Engineer: The target is protein-L-isoaspartate O-methyltransferase from Hyphomicrobiales.
Target sequence: MTPDELKIVRRAYAKQITAAVKVVDERVEAAFAEVPREDFLGPGPWPIFRMRKAYVLTPTADPVYLYTDDVVGIVPERHINNGQPSLHAFLLSQAALRVGEHIVHVGAGAGYYSAIMANLVAASGRVTAIEFEQELAARARANLAAYPIISVVQGDGSSVAFDSAD
Starting minibinder: GAEAPVLDFSGGDDAAVFFQDRAGSKRVKLLAAVGNAKRATVYIFSISRADMRRFLPQIRKHMRDAEAFERYIEDAAARAERRERS

Here is the predicted structure of the unmutated complex.
């Protein structure tokens, strides 16, 4: 699938996941339409949790298979996954993030939802992405290299600096 | 308080946690969701910055076990609510 075709698929995905949880929030929808999920999940094929039953590998490495409202496994045997998009869209709608705010993402994994958050708080904002696993934190840093407002912190977050300015 | 909105959930184990750190607030707004094969439960509550610092290491301990995490987050929400009344 070409990049232009994936943009269309990603817009449809953003509409479907926000509709599934009755989110009427153009900024949240646009953020999900903007951030390419495939950039965070490796080359594929991917294990996707299907039918509320089990992980099933995608038929191919085509990124189209990632634009679904499902949990995608990263290290399924260790319960490390990229969580359900509609659940995150709902939470972000409830947070009502403003441009310029600071948000702390705990258990950032490979960084996909941290990038969604960065789109919502925009260039004047800040995202602190905490990941406990060293290998995942390294992946998140690599995946988020283009996001200067995101700081990836490996650890339990006890050393995270909070400030009073957004 | 804990909230339990109706969400259509994929059935894979999932947890999402983030904190909203707004200028001028002495408390940090926590948003969490916990999902399993049958349902997802969402928790939104405020805690002090001191409690948040204690809470963060405990999230690591429980985050990959949805039932354990749900129990932990419910207890944390209840404790935060009691401290607000104190």
């Amino acid at each position: 699938m070409t990049p232009d075709e994936l943009k269309i698929v990603r817009r449809a995905y953003a509409k479907q996941i926000t509709a599934a949880v009755k989110v009427v929030d153009e900024r949240v929808e646009a953020a999900f339409a903007e951030v390419p999920r495939e950039d965070f999940l490796g080359p594929g094929p991917w294990p996707i949790f299907r039918m509320r039953k089990a992980y099933v590998l995608t038929p191919t490495a085509d990124p189209v298979y990632l634009y679904t409202d499902d949990v995608v496994g990263i290290v399924p045997e260790r319960h490390i996954n990229n969580g359900q998009p509609s659940l995150h869209a709902f939470l972000l709608s409830q947070a009502a993030l403003r441009v310029g705010e600071h948000i702390v993402h705990v258990g950032a994994g490979a960084g996909y939802y941290s990038a969604i958050m960065a789109n919502l708080v925009a260039a004047s904002g800040r995202v602190t992405a905490i990941e406990f696993e060293q290998e995942l934190a390294a992946r998140a840093r690599a995946n988020l290299a283009a996001y200067p407002i995101i700081s990836v912190v490996q650890g339990d977050g006890s050393s995270v600096a909070f400030d009073s300015a957004d | 308080g804990a909230e339990a909105p109706v969400l259509d959930f994929s059935g894979g184990d999932d947890a999402a946690v983030f904190f909203q750190d707004r200028a001028g607030s002495k408390r940090v707004k926590l948003l969490a969701a916990v999902g399993n094969a049958k349902r997802a439960t969402v928790y939104i509550f405020s805690i002090s910055r001191a409690d948040m610092r204690r809470f963060l290491p405990q999230i690591r301990k429980h985050m990959r076990d949805a039932e354990a995490f749900e129990r932990y987050i419910e207890d944390a929400a209840a404790r935060a609510e009691r401290r607000e009344r104190s």

Analyst: All structures and outcomes here are computed predictions, untested by experiment.

Engineer: The first step is D21P/R22L/R64F. Binder D21 pairs backbones with target H102, while binder R22 and R64 form salt bridges with target E101 and E131. Is the predicted effect enhancing, neutral or detrimental?

Analyst: Neutral, so the starting design stays. Both bridges and the backbone bond disappear, though proline still touches target H102 and F162. Those bonds seem dispensable here.

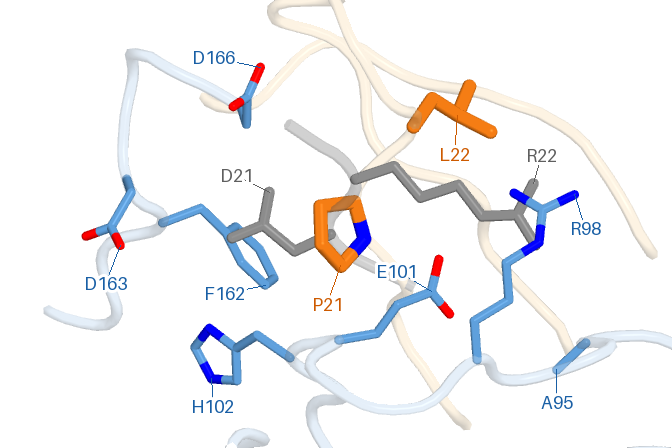
D21P and R22L near target E101 and H102, with old side chains gray, new ones orange and target residues blue. Here and below, any dashes link polar atoms that lie close in one sampled model; the text counts only contacts that most of the models share.

Engineer: In D8M/A16N/R60L, the original residues contact target R52, H88 and F132, respectively. Does it damage predicted binding?

Analyst: It doesn't; modelled binding is stable, and nothing is kept. Methionine loses a salt bridge, asparagine hydrogen-bonds to target H88, and leucine meets target V106, I130 and D156. Gains may offset losses.

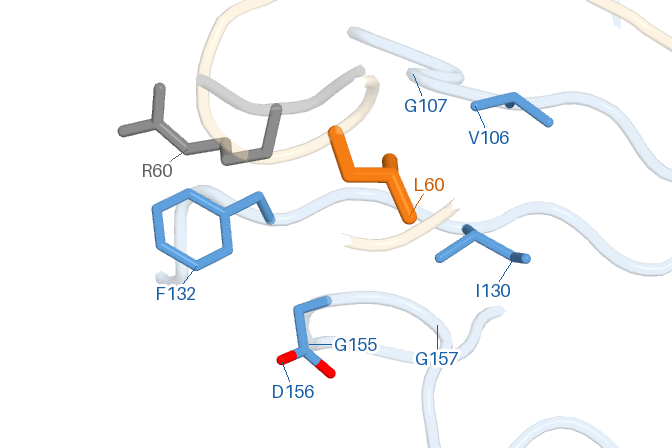
R60L near target V106, I130 and F132.

Engineer: Binder D14 hydrogen-bonds to target Q84, binder F18 nestles among target L91, L92, I103 and M117, and binder A23 has no steady partner. Is D14Q/F18E/A23I predicted to be less sticky?

Analyst: Yes, much less, with no reliable pose predicted. Burying a charge in that hydrophobic pocket is the likeliest cause, though F18E isn't tested alone.

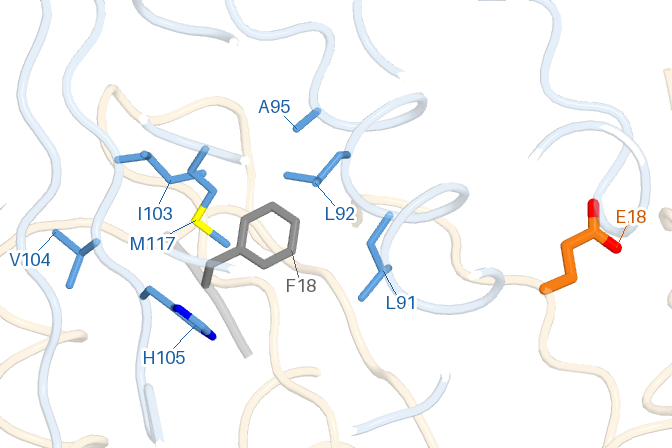
F18E overlaid on the earlier pose, among target L91, I103 and M117.

Engineer: What's the verdict on A33K/R49L/R60F? The strand alanine faces target L87 and L91; the helix arginines graze target F162 and contact F132, respectively.

Analyst: Unfavorable: far weaker predicted binding, without a trustworthy pose. Lysine may be too long and charged to fit against those leucines.

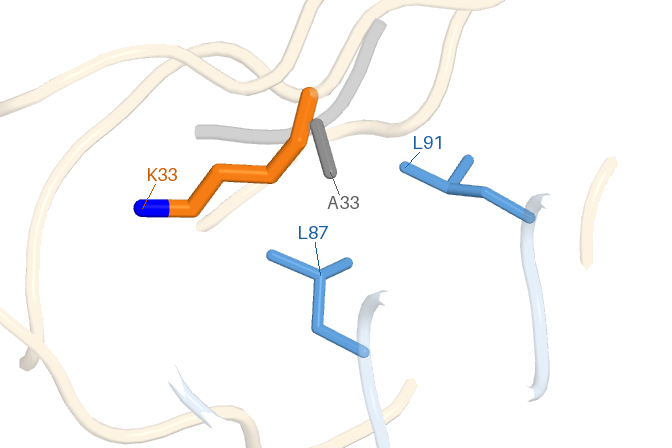
A33K beside target L87 and L91.

Engineer: How would you classify G12V/A23S/L56M? The loop glycine brushes target F49 and V71, the alanine lacks steady contacts, and the helix leucine meets target V106 and G157.

Analyst: Strongly detrimental in the prediction, with no dependable placement. Valine might strain the loop or methionine fit poorly, but the contacts don't settle it.

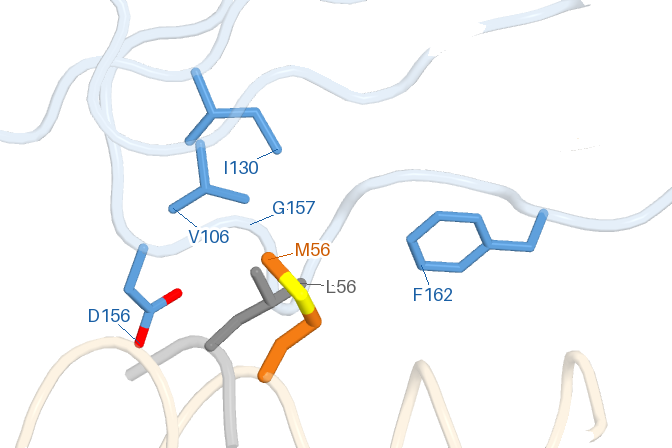
L56M near target V106, I130 and G157.

Engineer: Does S10D/M52A/R60A harm modelled binding? The serine's backbone bonds to target R52 and Q84, the methionine touches target F162, and the arginine target F132.

Analyst: It doesn't; predicted binding improves greatly, making this the best design so far. Binder D10 forms a salt bridge with target R52, and binder A60 touches target D156. Binder F19 and V28 join A52 against target F162. Charge pairing and smaller helix side chains may allow closer seating, but their contributions can't be separated.

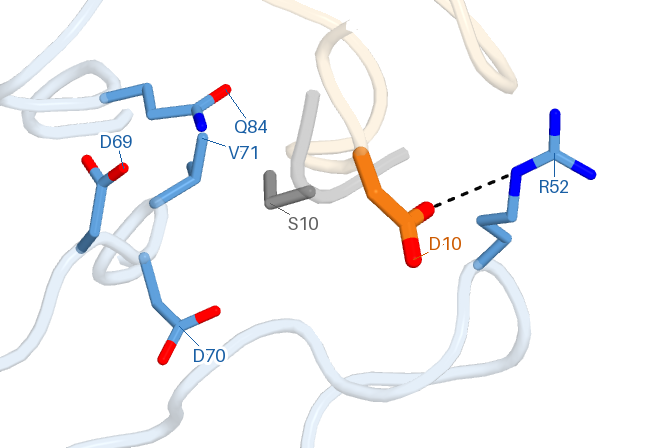
S10D near target R52 and Q84.

Engineer: On that design, does G12L/D14E/R53Q reduce predicted stickiness? The glycine grazes target F49, the aspartate bonds to target Q84, and the arginine pairs with target D166.

Analyst: No, it's predicted to be about equally sticky, and isn't kept. Leucine rests against target F49 and V71, glutamate preserves the Q84 bond, and glutamine trades the salt bridge for a bond to target V160's backbone, perhaps an even exchange.

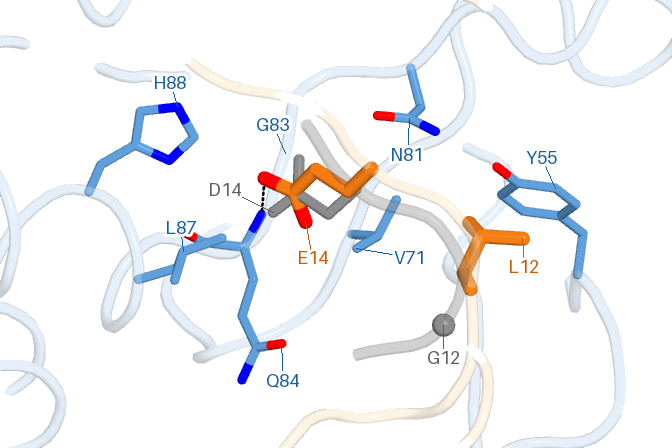
D14E and G12L near target V71, Q84 and L87.

Engineer: What's the call on L31F/K61R/M63I? The leucine contacts target L91, Q94 and A95, the lysine target F132 and D156, and the methionine target V106 and G107.

Analyst: Favorable: stronger predicted binding, so these edits carry forward too. Phenylalanine keeps target Q94 and A95, arginine keeps target F132 and the D156 salt bridge, and isoleucine keeps target G107. None gains a partner, so the contacts leave the improvement unexplained.

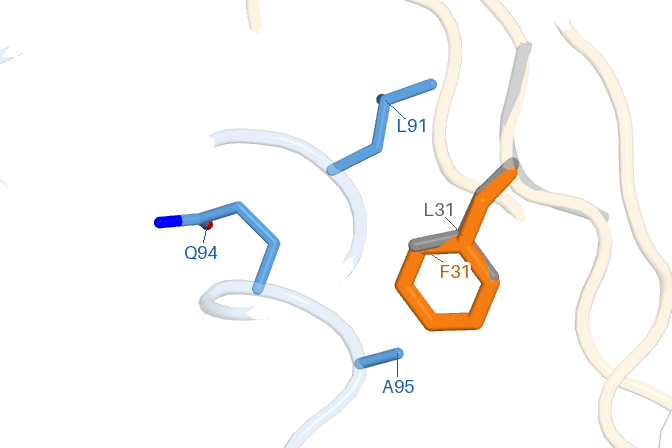
L31F beside target L91, Q94 and A95.

Engineer: How does P5L/G12L/A76V classify? Only the glycine reaches the target, brushing its F49 and V71.

Analyst: Detrimental to predicted affinity. Binder L5 reaches target F90, and binder L12 target F49, Y55 and V71, while the valine stays clear. However, binder F18 loses target H105. Extra loop contacts evidently don't guarantee improvement, and the cause is unclear.

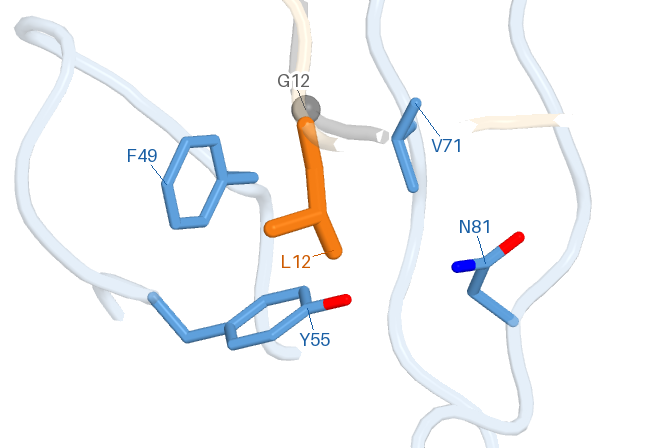
G12L near target F49, Y55 and V71.

Engineer: Does I59V/A60E/R64M hurt computed binding? The isoleucine grazes target V106, the alanine touches target D156, and the arginine bridges to target E131.

Analyst: It does; predicted binding suffers badly. Valine meets target V106, and methionine retains only target I80. Glutamate gains hydrogen bonds but lies near target E131 and D156, while binder R61 loses its packing. Repulsion in this acidic patch is plausible.

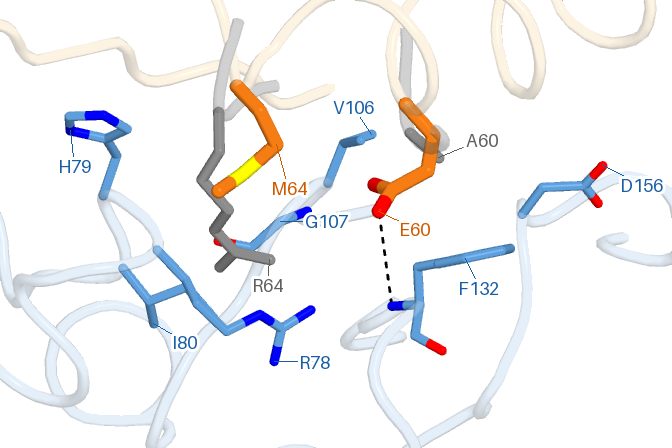
A60E and R64M near target I80, F132 and D156.

Engineer: Is F9L/V17N/L56Q expected to loosen the grip? The phenylalanine contacts target V21 and L87, the valine pairs backbones with target V106, and the leucine touches target I130, G157 and F162.

Analyst: Yes, the modelled grip weakens. Binder L9 disengages, while N17 and Q56 keep their partners. Placing polar amides against largely hydrophobic surfaces may be the cost.

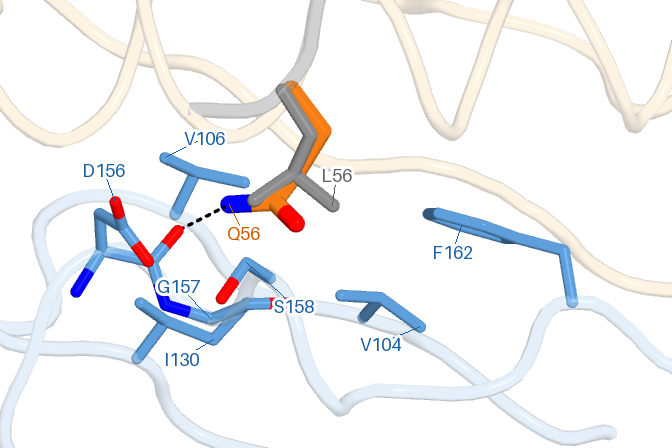
L56Q near target I130, G157 and F162.

Engineer: Your verdict on F9R/F19H/R64E? Binder F9 touches target V21 and L87, binder F19 pairs backbones with target V104 and contacts V106 and F162, and binder R64 bridges to target E131.

Analyst: Unfavorable: much weaker predicted binding, with no credible pose. Histidine may spoil hydrophobic packing, and glutamate may repel target E131.

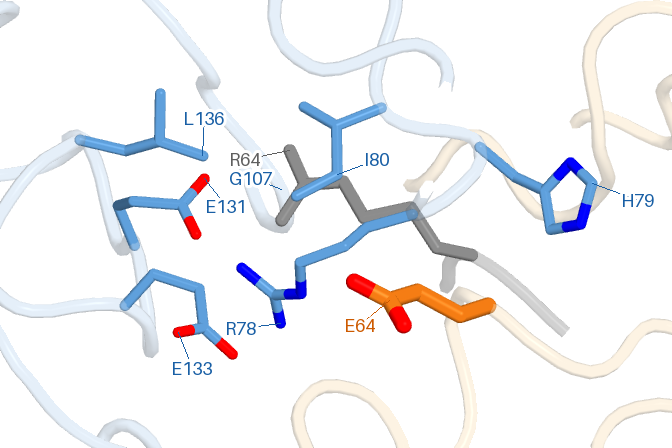
R64E near target H79, I80 and E131.

Engineer: Is D13E/R22W/R61L enhancing, neutral or detrimental? The aspartate skims target V71 and N81; the arginines form salt bridges with target E101 and D156.

Analyst: Strongly detrimental to computed affinity. The pose shifts, glutamate makes only glancing contact, and tryptophan and leucine find no steady partner. Since replacing binder R22 is tolerated in the first step, losing R61 is the stronger suspect.

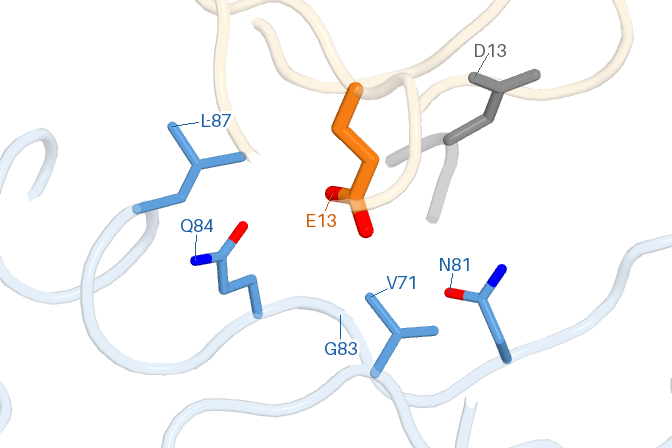
D13E near target N81, G83 and Q84.

Engineer: Does F31V/A60R/R61E damage predicted binding? The phenylalanine lies against target Q94 and A95; the other two contact target D156.

Analyst: It does; modelled binding falls sharply. In a shifted pose, valine meets target L91 and A95, arginine meets target F132, and glutamate disengages. Reversing the charge beside target D156 probably hurts, as may renewed bulk at binder position 60.

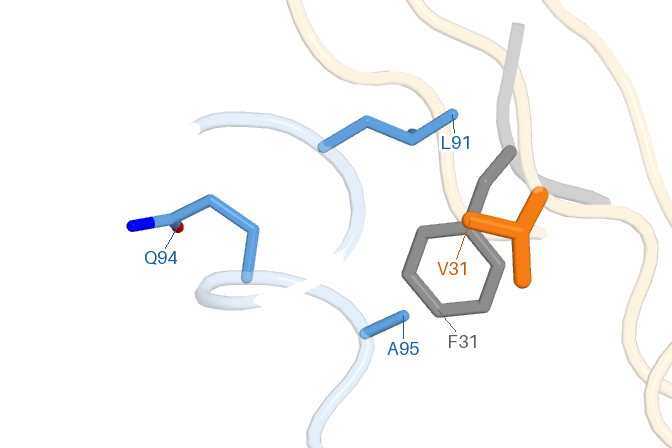
F31V beside target L91, Q94 and A95.

Engineer: Is L7W/F9M/R22M modelled as less sticky? These loop residues currently touch target F90, V21 and E101, respectively.

Analyst: No, predicted stickiness is similar, so the best design so far stands. Tryptophan has no steady partner and both methionines merely brush the target, suggesting the original contacts contribute little.

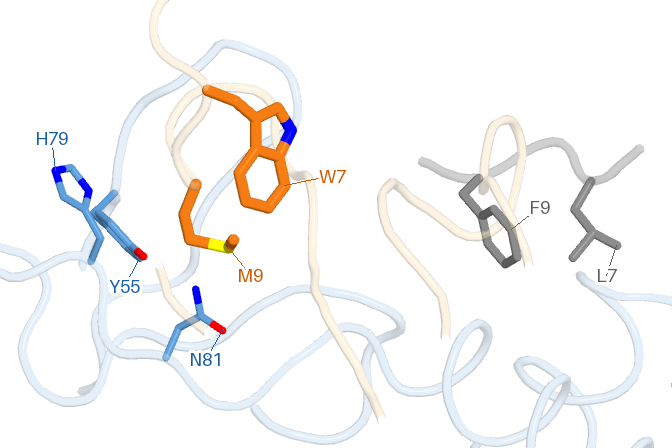
F9M and L7W near target Y55, H79 and N81, with the old binder overlaid on the new pose.

Engineer: And the verdict on L7M/F9S/R22E, starting from those same contacts?

Analyst: Indifferent: no real change in predicted binding. Methionine and serine disengage, and glutamate sits near the like-charged target E101. Binder G11 gains a backbone bond to target Y55, so loop adjustment may compensate.

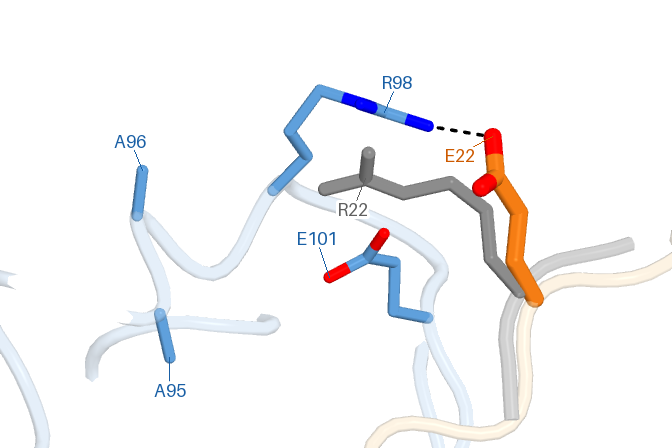
R22E near target R98 and E101.

Engineer: Which design is best overall?

Analyst: The one combining S10D/M52A/R60A with L31F/K61R/M63I, predicted to be far better than the start, with a confidently modelled interface: GAEAPVLDFDGGDDAAVFFQDRAGSKRVKLFAAVGNAKRATVYIFSISRADARRFLPQIARHIRDAEAFERYIEDAAARAERRERS

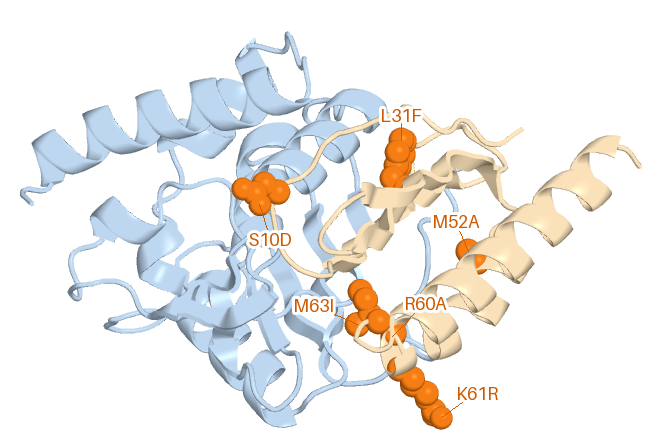
The final complex, with the target pale blue, the binder pale orange and changed side chains as orange spheres.

Engineer: What does this target want from a binder?

Analyst: The predictions favor a binder strand pairing with target V104 and V106, with hydrophobic side chains at V17, F18 and F19, and F18 filling the pocket around target L91 and M117. They also favor leucine at binder position 56, small residues at 33, 52 and 60, arginine at 61 facing target D156, and aspartate at 10 near target R52. Binder F31 and I63 accompany an improvement, while positions 7, 9 and 22 can tolerate change.

They argue against charged or polar groups on the hydrophobic surfaces, and against acidic residues at binder positions 60, 61 and 64, near target E131 and D156. Because every step combines edits, each single-position preference remains an inference.